The target is an ImmA/IrrE family metallo-endopeptidase from Micrococcaceae. Its binding site combines an exposed strand edge with a neighbouring helical surface, where hydrophobic patches lie among charged side chains.

Target sequence: MGYEEKAEELGVTIIDGYPPNGWWACYDPDTHTILRHVELAALQRRSSTWHELGHAYFRHVGCNPRQEAQASMWAARHLISPDAFVAAAQIDDDVIAIAHRLFVLPRDVRNFVKSLSFEEMLALRKRIGWGIP

The starting design is a 67-residue minibinder that meets the site with a proline-rich N-terminal loop and two helices.

Starting sequence: PSKPPPPEEVAAYLEELFERLETASPEEAERLFEALENGLAMMRLVPPEKLREYARRYRRARRRFGR

The two are predicted to dock like this:
């Protein structure tokens, strides 16, 4: 599912413009809109849009690290499927190698891993061939 | 908000991509060049001198692959 379809599902308006402070994108809960930088490259654009959709999905208000982590992990699960992660990690388990192979940001890979429950982590490690902790 | 990563993180990312390019097949190089273009876009907010350095390395690498 692309982020355009998710935005429609959530009733979110995406506007291209110039976020403050050098930000790539931001979410305004008062208007239920995402302001996305006009100059983002494809990788930045996709990653940033999913992150802000996370804020929209959770209806976050304000700005705090817990909400940021929650939105980032939610976005990572939409950017990366478990099957795709396993396939990439079987070839080369370095975070940057996985990110480049999946065409996501390195932080998206890290947030995907952070989003896994203990049981999910064990299942994926077994499929990849990593050691069980 | 979606924010740029710290400049040192972007630099480390670019350095790793250039390293992988050293042993890349032509098919791998195509994917790496797309990642490098996006990484250079992320460097927009770092000192211009560093950005010019990475851009020169990118162009040299493209010429090496006939691009």
């Amino acid at each position: 599912m692309g982020y355009e379809e998710k935005a429609e599902e959530l009733g979110v308006t995406i506007i291209d413009g110039y976020p403050p402070n050098g930000w790539w994108a931001c979410y305004d809960p008062d208007t239920h809109t995402i302001l996305r930088h006009v100059e983002l490259a494809a990788l930045q654009r996709r990653s940033s849009t999913w992150h802000e959709l996370g804020h929209a999905y959770f209806r976050h208000v304000g700005c705090n690290p817990r909400q940021e982590a929650q939105a980032s992990m939610w976005a990572a699960r939409h950017l990366i499927s478990p099957d795709a992660f396993v396939a990439a990690a079987q070839i080369d388990d370095d975070v940057i190698a996985i990110a480049h192979r999946l065409f996501v940001l390195p932080r998206d890979v890290r947030n995907f891993v952070k989003s896994l429950s203990f049981e999910e982590m064990l299942a994926l490690r077994k499929r990849i061939g990593w050691g069980i902790p | 908000p979606s924010k740029p990563p710290p400049p040192e993180e972007v630099a480390a990312y670019l350095e790793e991509l250039f390293e992988r390019l050293e042993t890349a097949s032509p098919e791998e190089a195509e994917r790496l060049f797309e990642a490098l273009e996006n990484g250079l876009a992320m460097m927009r907010l770092v000192p211009p001198e560093k950005l010019r350095e990475y851009a020169r390395r990118y162009r040299r690498a493209r010429r090496r692959f006939g691009r």

All structures and binding outcomes here are computed predictions; none is measured. Each step makes replacements in the template, the best binder so far, and only a variant that scores above it takes its place.

Problem: What happens with L32→Q + R44→M, both in the binder's second helix?

Solution: The variant scores far below the template. L32 rests against target H100, while R44 holds target E39 through a salt bridge and a hydrogen bond to its backbone. Methionine can supply neither side-chain interaction, a plausible cost. The variant has no reliable modelled placement, however, and the two effects cannot be separated.

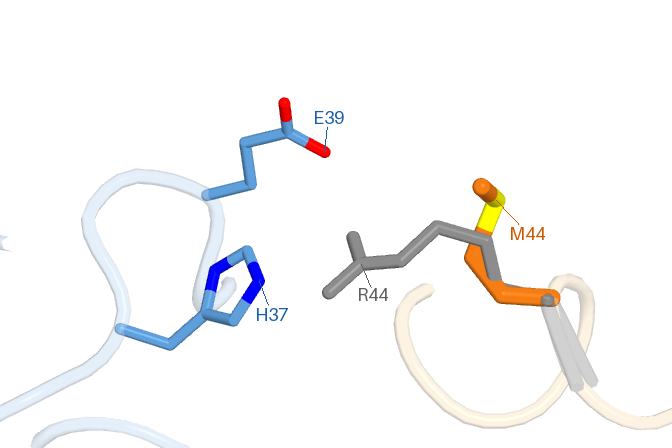
R44→M near target H37 and E39, with the variant overlaid on the earlier pose, the old side chain gray, the new one orange and target residues blue. The close-ups each come from a single predicted structure, whose polar contacts are dashed; only those that persist from model to model count as bonds in the text.

Problem: How does the first helix take Y13→F + R20→L?

Solution: It scores about level, so the template stays. F13 lies against target I96 and P106 as tyrosine does, suggesting that the hydroxyl adds little. L20 keeps the contact with target A97 but gives up arginine's salt bridges to target D92 and D94, which appear dispensable here.

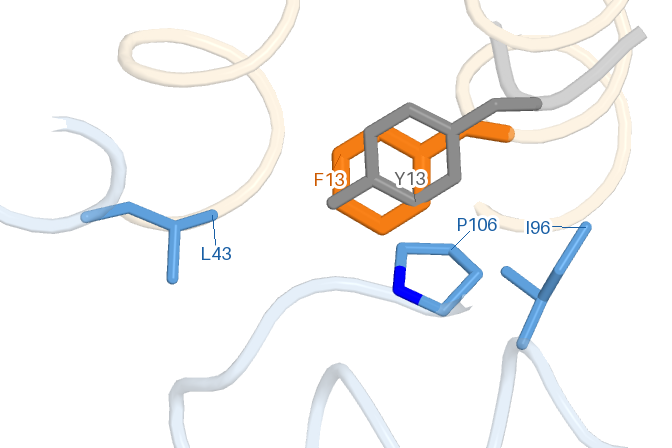
Y13→F beside target L43, I96 and P106.

Problem: What about P5→Y + R20→W + R31→Y, placing aromatics in the loop and both helices?

Solution: This combination scores below the template. Beforehand, P5 touches target W24, R20 pairs with target D92 and D94, and R31 sits by the like-charged target R101. The bulky rings may be hard to accommodate, but their contacts cannot be predicted with confidence.

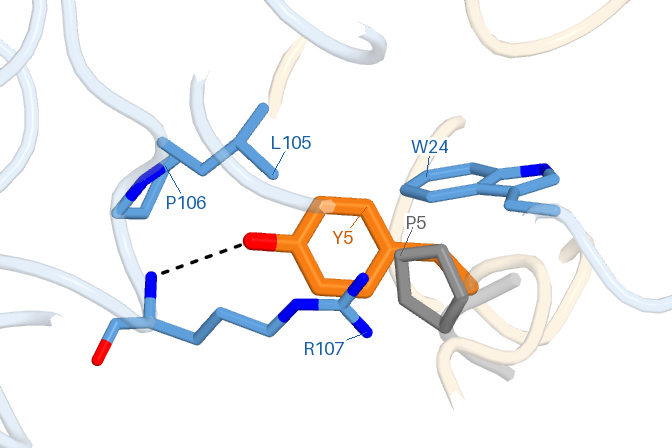
P5→Y with target W24, L105, P106 and R107.

Problem: Where does P4→L + M42→T, in the loop and second helix, leave the design?

Solution: It scores far below the template. P4 sits against target G22 and W24, and M42 reaches target W24, Q44 and L105. Leucine loosens the backbone and threonine shortens the reach, so both could disturb packing around the same tryptophan. No dependable pose is available to confirm this.

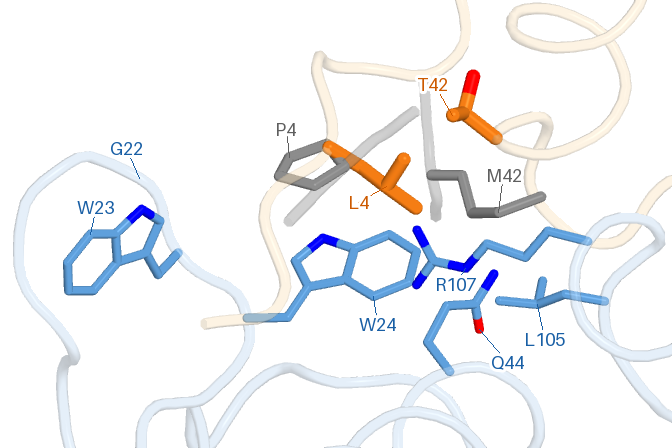
P4→L + M42→T around target G22, W24, Q44 and L105.

Problem: What comes of S2→R + E16→L, in the loop and first helix?

Solution: The pair scores below the template. S2 pairs its backbone with target W24 and A25 and hydrogen-bonds to target S48 and R107. E16 touches target I96, close to the target's acidic D94. An arginine near target R107 might be repelled, though the variant's placement is uncertain.

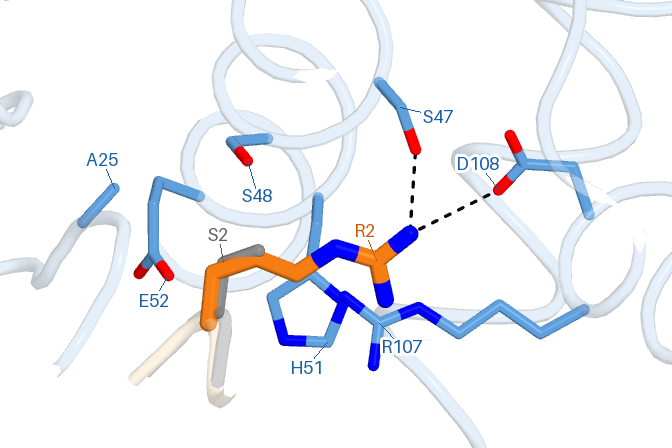
S2→R among target A25, S48, E52 and R107.

Problem: How does S2→Y + L32→D fare, changing the loop and second helix?

Solution: The score is essentially unchanged, and neither replacement is kept. Y2 preserves the backbone pairing, nestles against target S47, S48 and H51, and hydrogen-bonds to target R107 and D108, so a large residue can fit here. D32 trades packing against target H100 for a hydrogen bond to it. Meanwhile binder R20 loses its salt bridges.

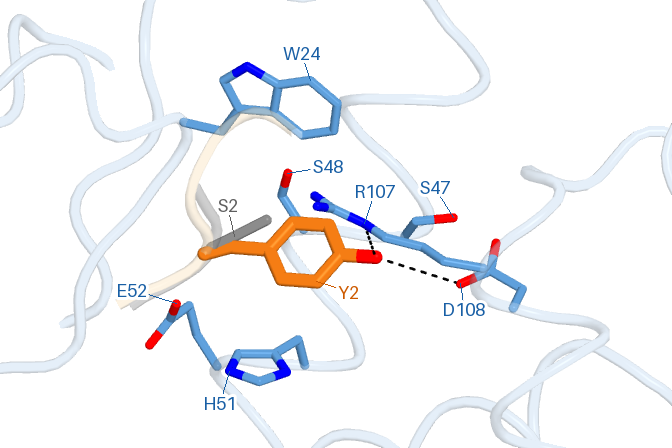
S2→Y among target S47, S48, H51, R107 and D108.

Problem: What does Y13→M + R44→H do, with one replacement in each helix?

Solution: The result scores below the template. It removes the ring lying on target I96 and P106, along with the arginine paired with target E39. Histidine is shorter and mostly neutral, so it may be a poor substitute, but the model settles on no clear arrangement.

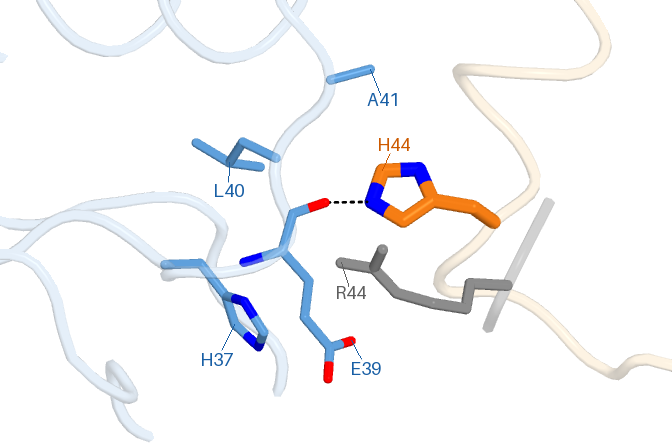
R44→H near target H37, E39, L40 and A41.

Problem: What follows from K3→L + A41→S + M42→L, in the loop and second helix?

Solution: This step scores far below the template. K3 leans on target W23, binder A41 only grazes target A41 and Q44, and M42 fits among target W24, Q44 and L105. Branched leucine may fit there less well than flexible methionine. With three replacements and no trustworthy pose, that remains a guess.

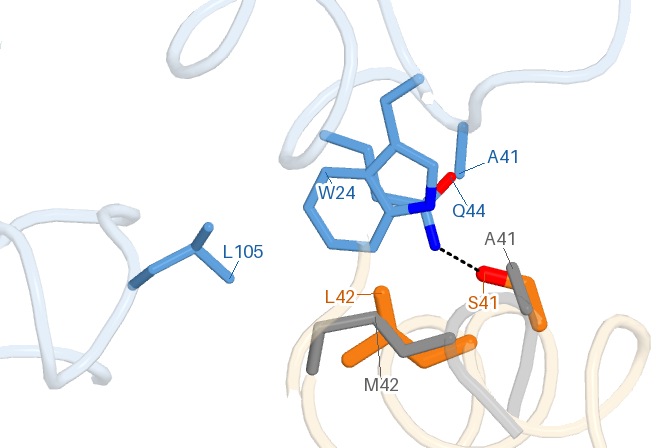
M42→L + A41→S beside target W24, A41, Q44 and L105.

Problem: How does K3→P + E16→K, in the loop and first helix, compare?

Solution: It scores above the template and replaces it. P3 loses lysine's contact with target W23 but retains the backbone hydrogen bond to target R107, and may stiffen the loop. K16 still touches target I96 while removing a negative charge near target D94, probably easing repulsion. Binder S2 also exchanges hydrogen bonds to target S48 and R107 for one to target E52. Either replacement could account for the gain.

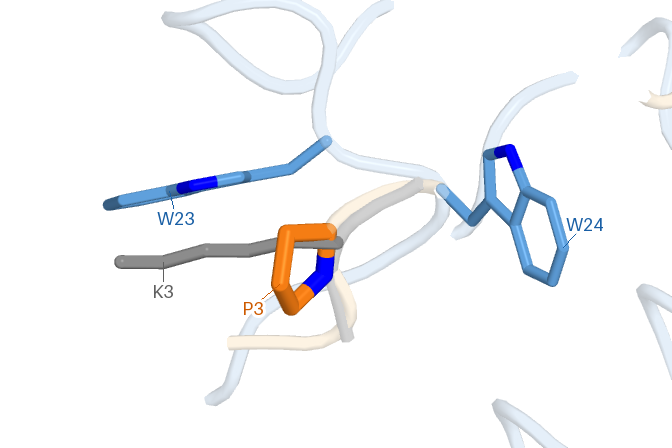
K3→P next to target W23 and W24.

Problem: What is the effect of E9→Q + A12→W + M42→L across the two helices?

Solution: The variant scores far below the new template. Neutral glutamine cannot keep E9's salt bridge to target R110, and tryptophan adds bulk where A12 just brushes target I96. The new contacts are unresolved. Every variant replacing M42 so far has dropped steeply, although always alongside other replacements.

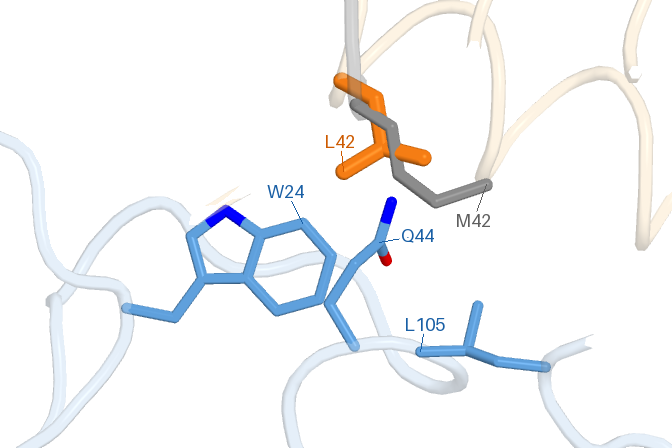
M42→L with target W24, Q44 and L105.

Problem: What about valines in the loop and second helix, P4→V + E34→V?

Solution: Together they score far below the template. P4 contacts target W24 and E34 contacts target F103, but neither valine can be placed reliably. Losing the rigid proline ring against tryptophan is a reasonable suspect, given the earlier result involving P4→L.

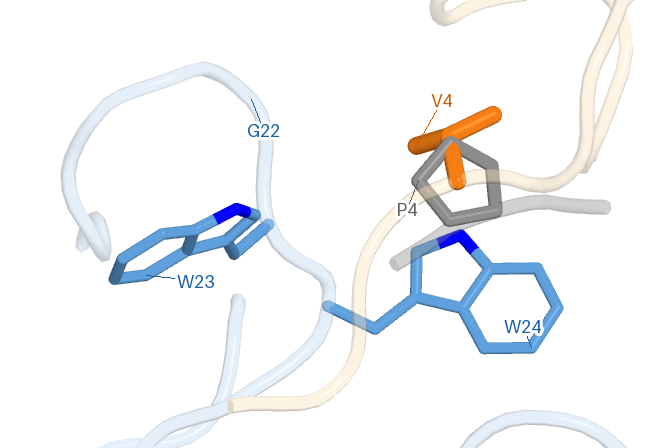
P4→V near target G22, W23 and W24.

Problem: How do the loop and second helix respond to P3→V + L32→K?

Solution: The design scores below the template. V3 picks up target W23 and keeps the backbone bond to target R107, but K32 makes no lasting contact where leucine meets target H100. Binder N38 also loses its hydrogen bonds to the backbone of target A42 and L43, and binder M42 leaves target W24. The second helix seems less well seated.

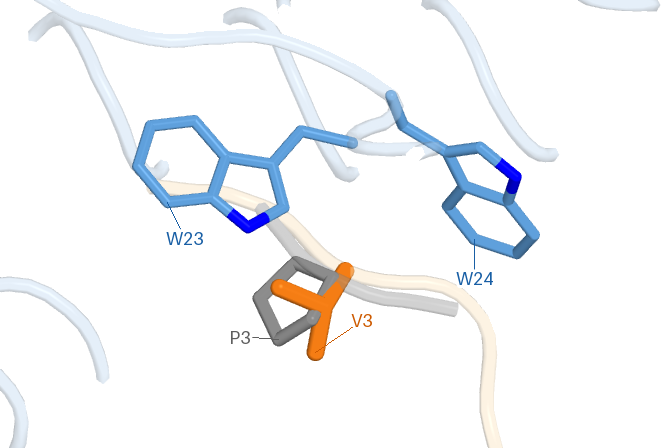
P3→V beside target W23 and W24.

Problem: What does R20→M + N38→Q bring to the first and second helices?

Solution: This pair scores above the template and is carried forward. M20 rests on target A97, giving up a salt bridge to target D92 but removing a positive charge near target R101. The longer Q38 keeps asparagine's hydrogen bonds to the backbone of target A42 and L43, and binder K16 gains contact with target D94. Less repulsion may help, yet the earlier variant with neutral L20 only scores level, so the cause is unsettled.

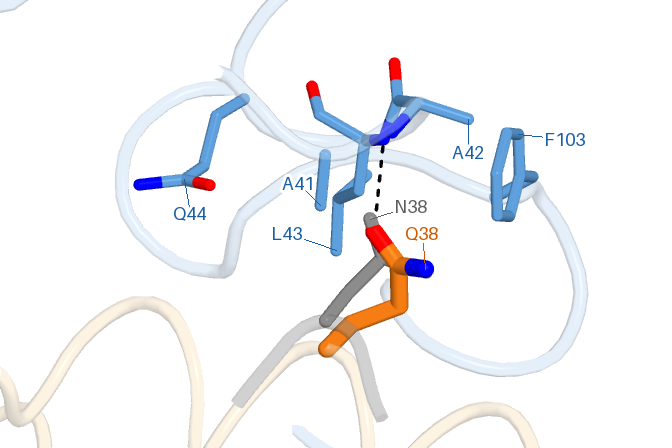
N38→Q among target A41, A42, L43 and F103.

Problem: How does R31→A + E34→V + A35→S, all in the second helix, turn out?

Solution: The trio scores above the template and becomes the new one. A31, like the arginine before it, hardly reaches target H100. V34 packs against target F103, where glutamate no longer has a steady contact, and S35 turns a glancing touch on target H100 into a hydrogen bond. Binder Q38 also reaches target F103. A hydrophobic group by phenylalanine and a hydroxyl by histidine both make chemical sense, though neither is tested alone. Since E34→V is tolerated here, suspicion for the earlier drop falls more on P4→V.

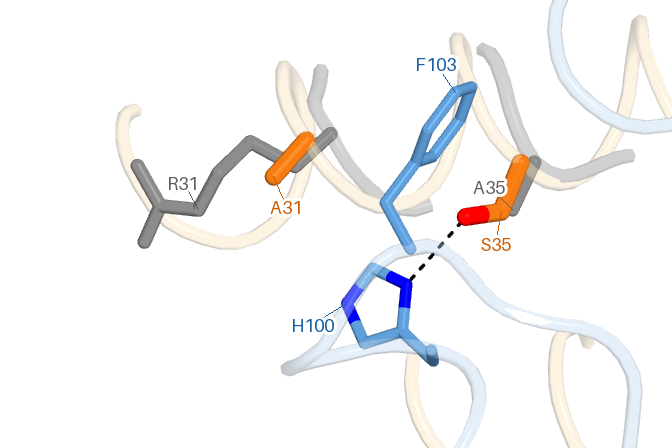
A35→S + R31→A near target H100 and F103.

Problem: What happens with P3→K + Y13→F, in the loop and first helix?

Solution: The score barely moves, and the template stands. K3 regains target W23, binder S2 returns to its original hydrogen bonds, and F13 keeps target I96 and P106. This hints that E16→K matters more than K3→P in their shared gain.

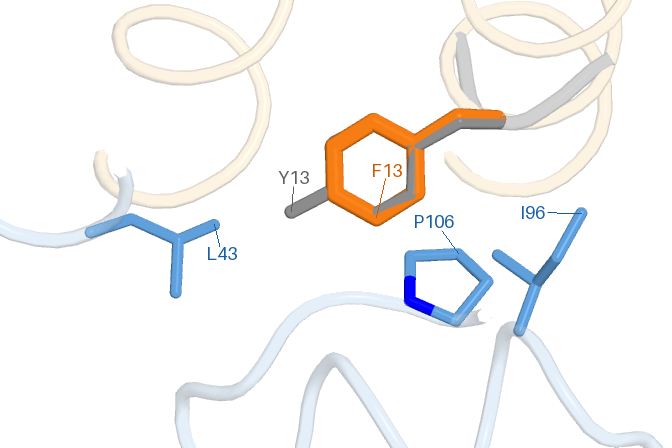
Y13→F with target L43, I96 and P106.

Problem: Where does Y13→R + Q38→G, one in each helix, land?

Solution: It scores below the template. R13 still lies on target I96 and P106, but G38 only skims target A41 and Q44. Gone are glutamine's hydrogen bonds to the target backbone and its packing against target L43 and F103. That loss, with glycine's weak helix preference, is the likelier explanation.

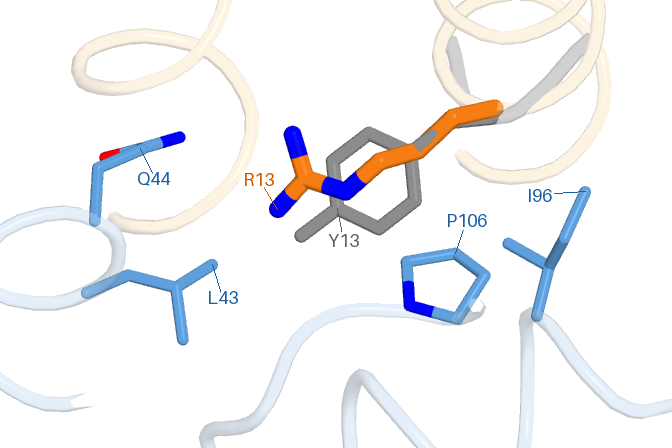
Y13→R near target L43, Q44, I96 and P106.

The best design carries K3→P + E16→K + R20→M + R31→A + E34→V + A35→S + N38→Q. It scores far above the start, and its interface is predicted with confidence.

Final sequence: PSPPPPPEEVAAYLEKLFEMLETASPEEAEALFVSLEQGLAMMRLVPPEKLREYARRYRRARRRFGR

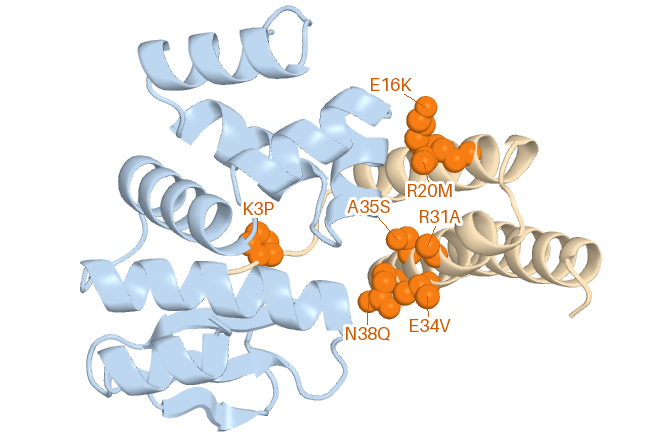
The whole final complex, with the target pale blue, the binder pale orange and side chains that differ from the start as orange spheres.

The predictions favor a binder whose loop pairs with the target strand at W24 and A25 through position 2, where serine or tyrosine fits. Prolines at 4 and 5 lie against target W24, while position 3 accepts proline or lysine.

On the first helix, they favor an acid at 9 for target R110 and an aromatic ring at 13 for target I96 and P106. Lysine at 16 forms a salt bridge with target D92 in the final model, and methionine at 20 covers target A97.

On the second helix, the preferred set is L32 and S35 for target H100, V34 for target F103, and an amide at 38 for the backbone of target A42 and L43. M42 fills the patch at target W24, Q44 and L105, and R44 reaches target E39.

The replacements to avoid, judging from combinations only, are above all those that remove P4 or M42. Losing R44, putting lysine at 32 or cutting position 38 down to glycine also goes with poorer predicted binding.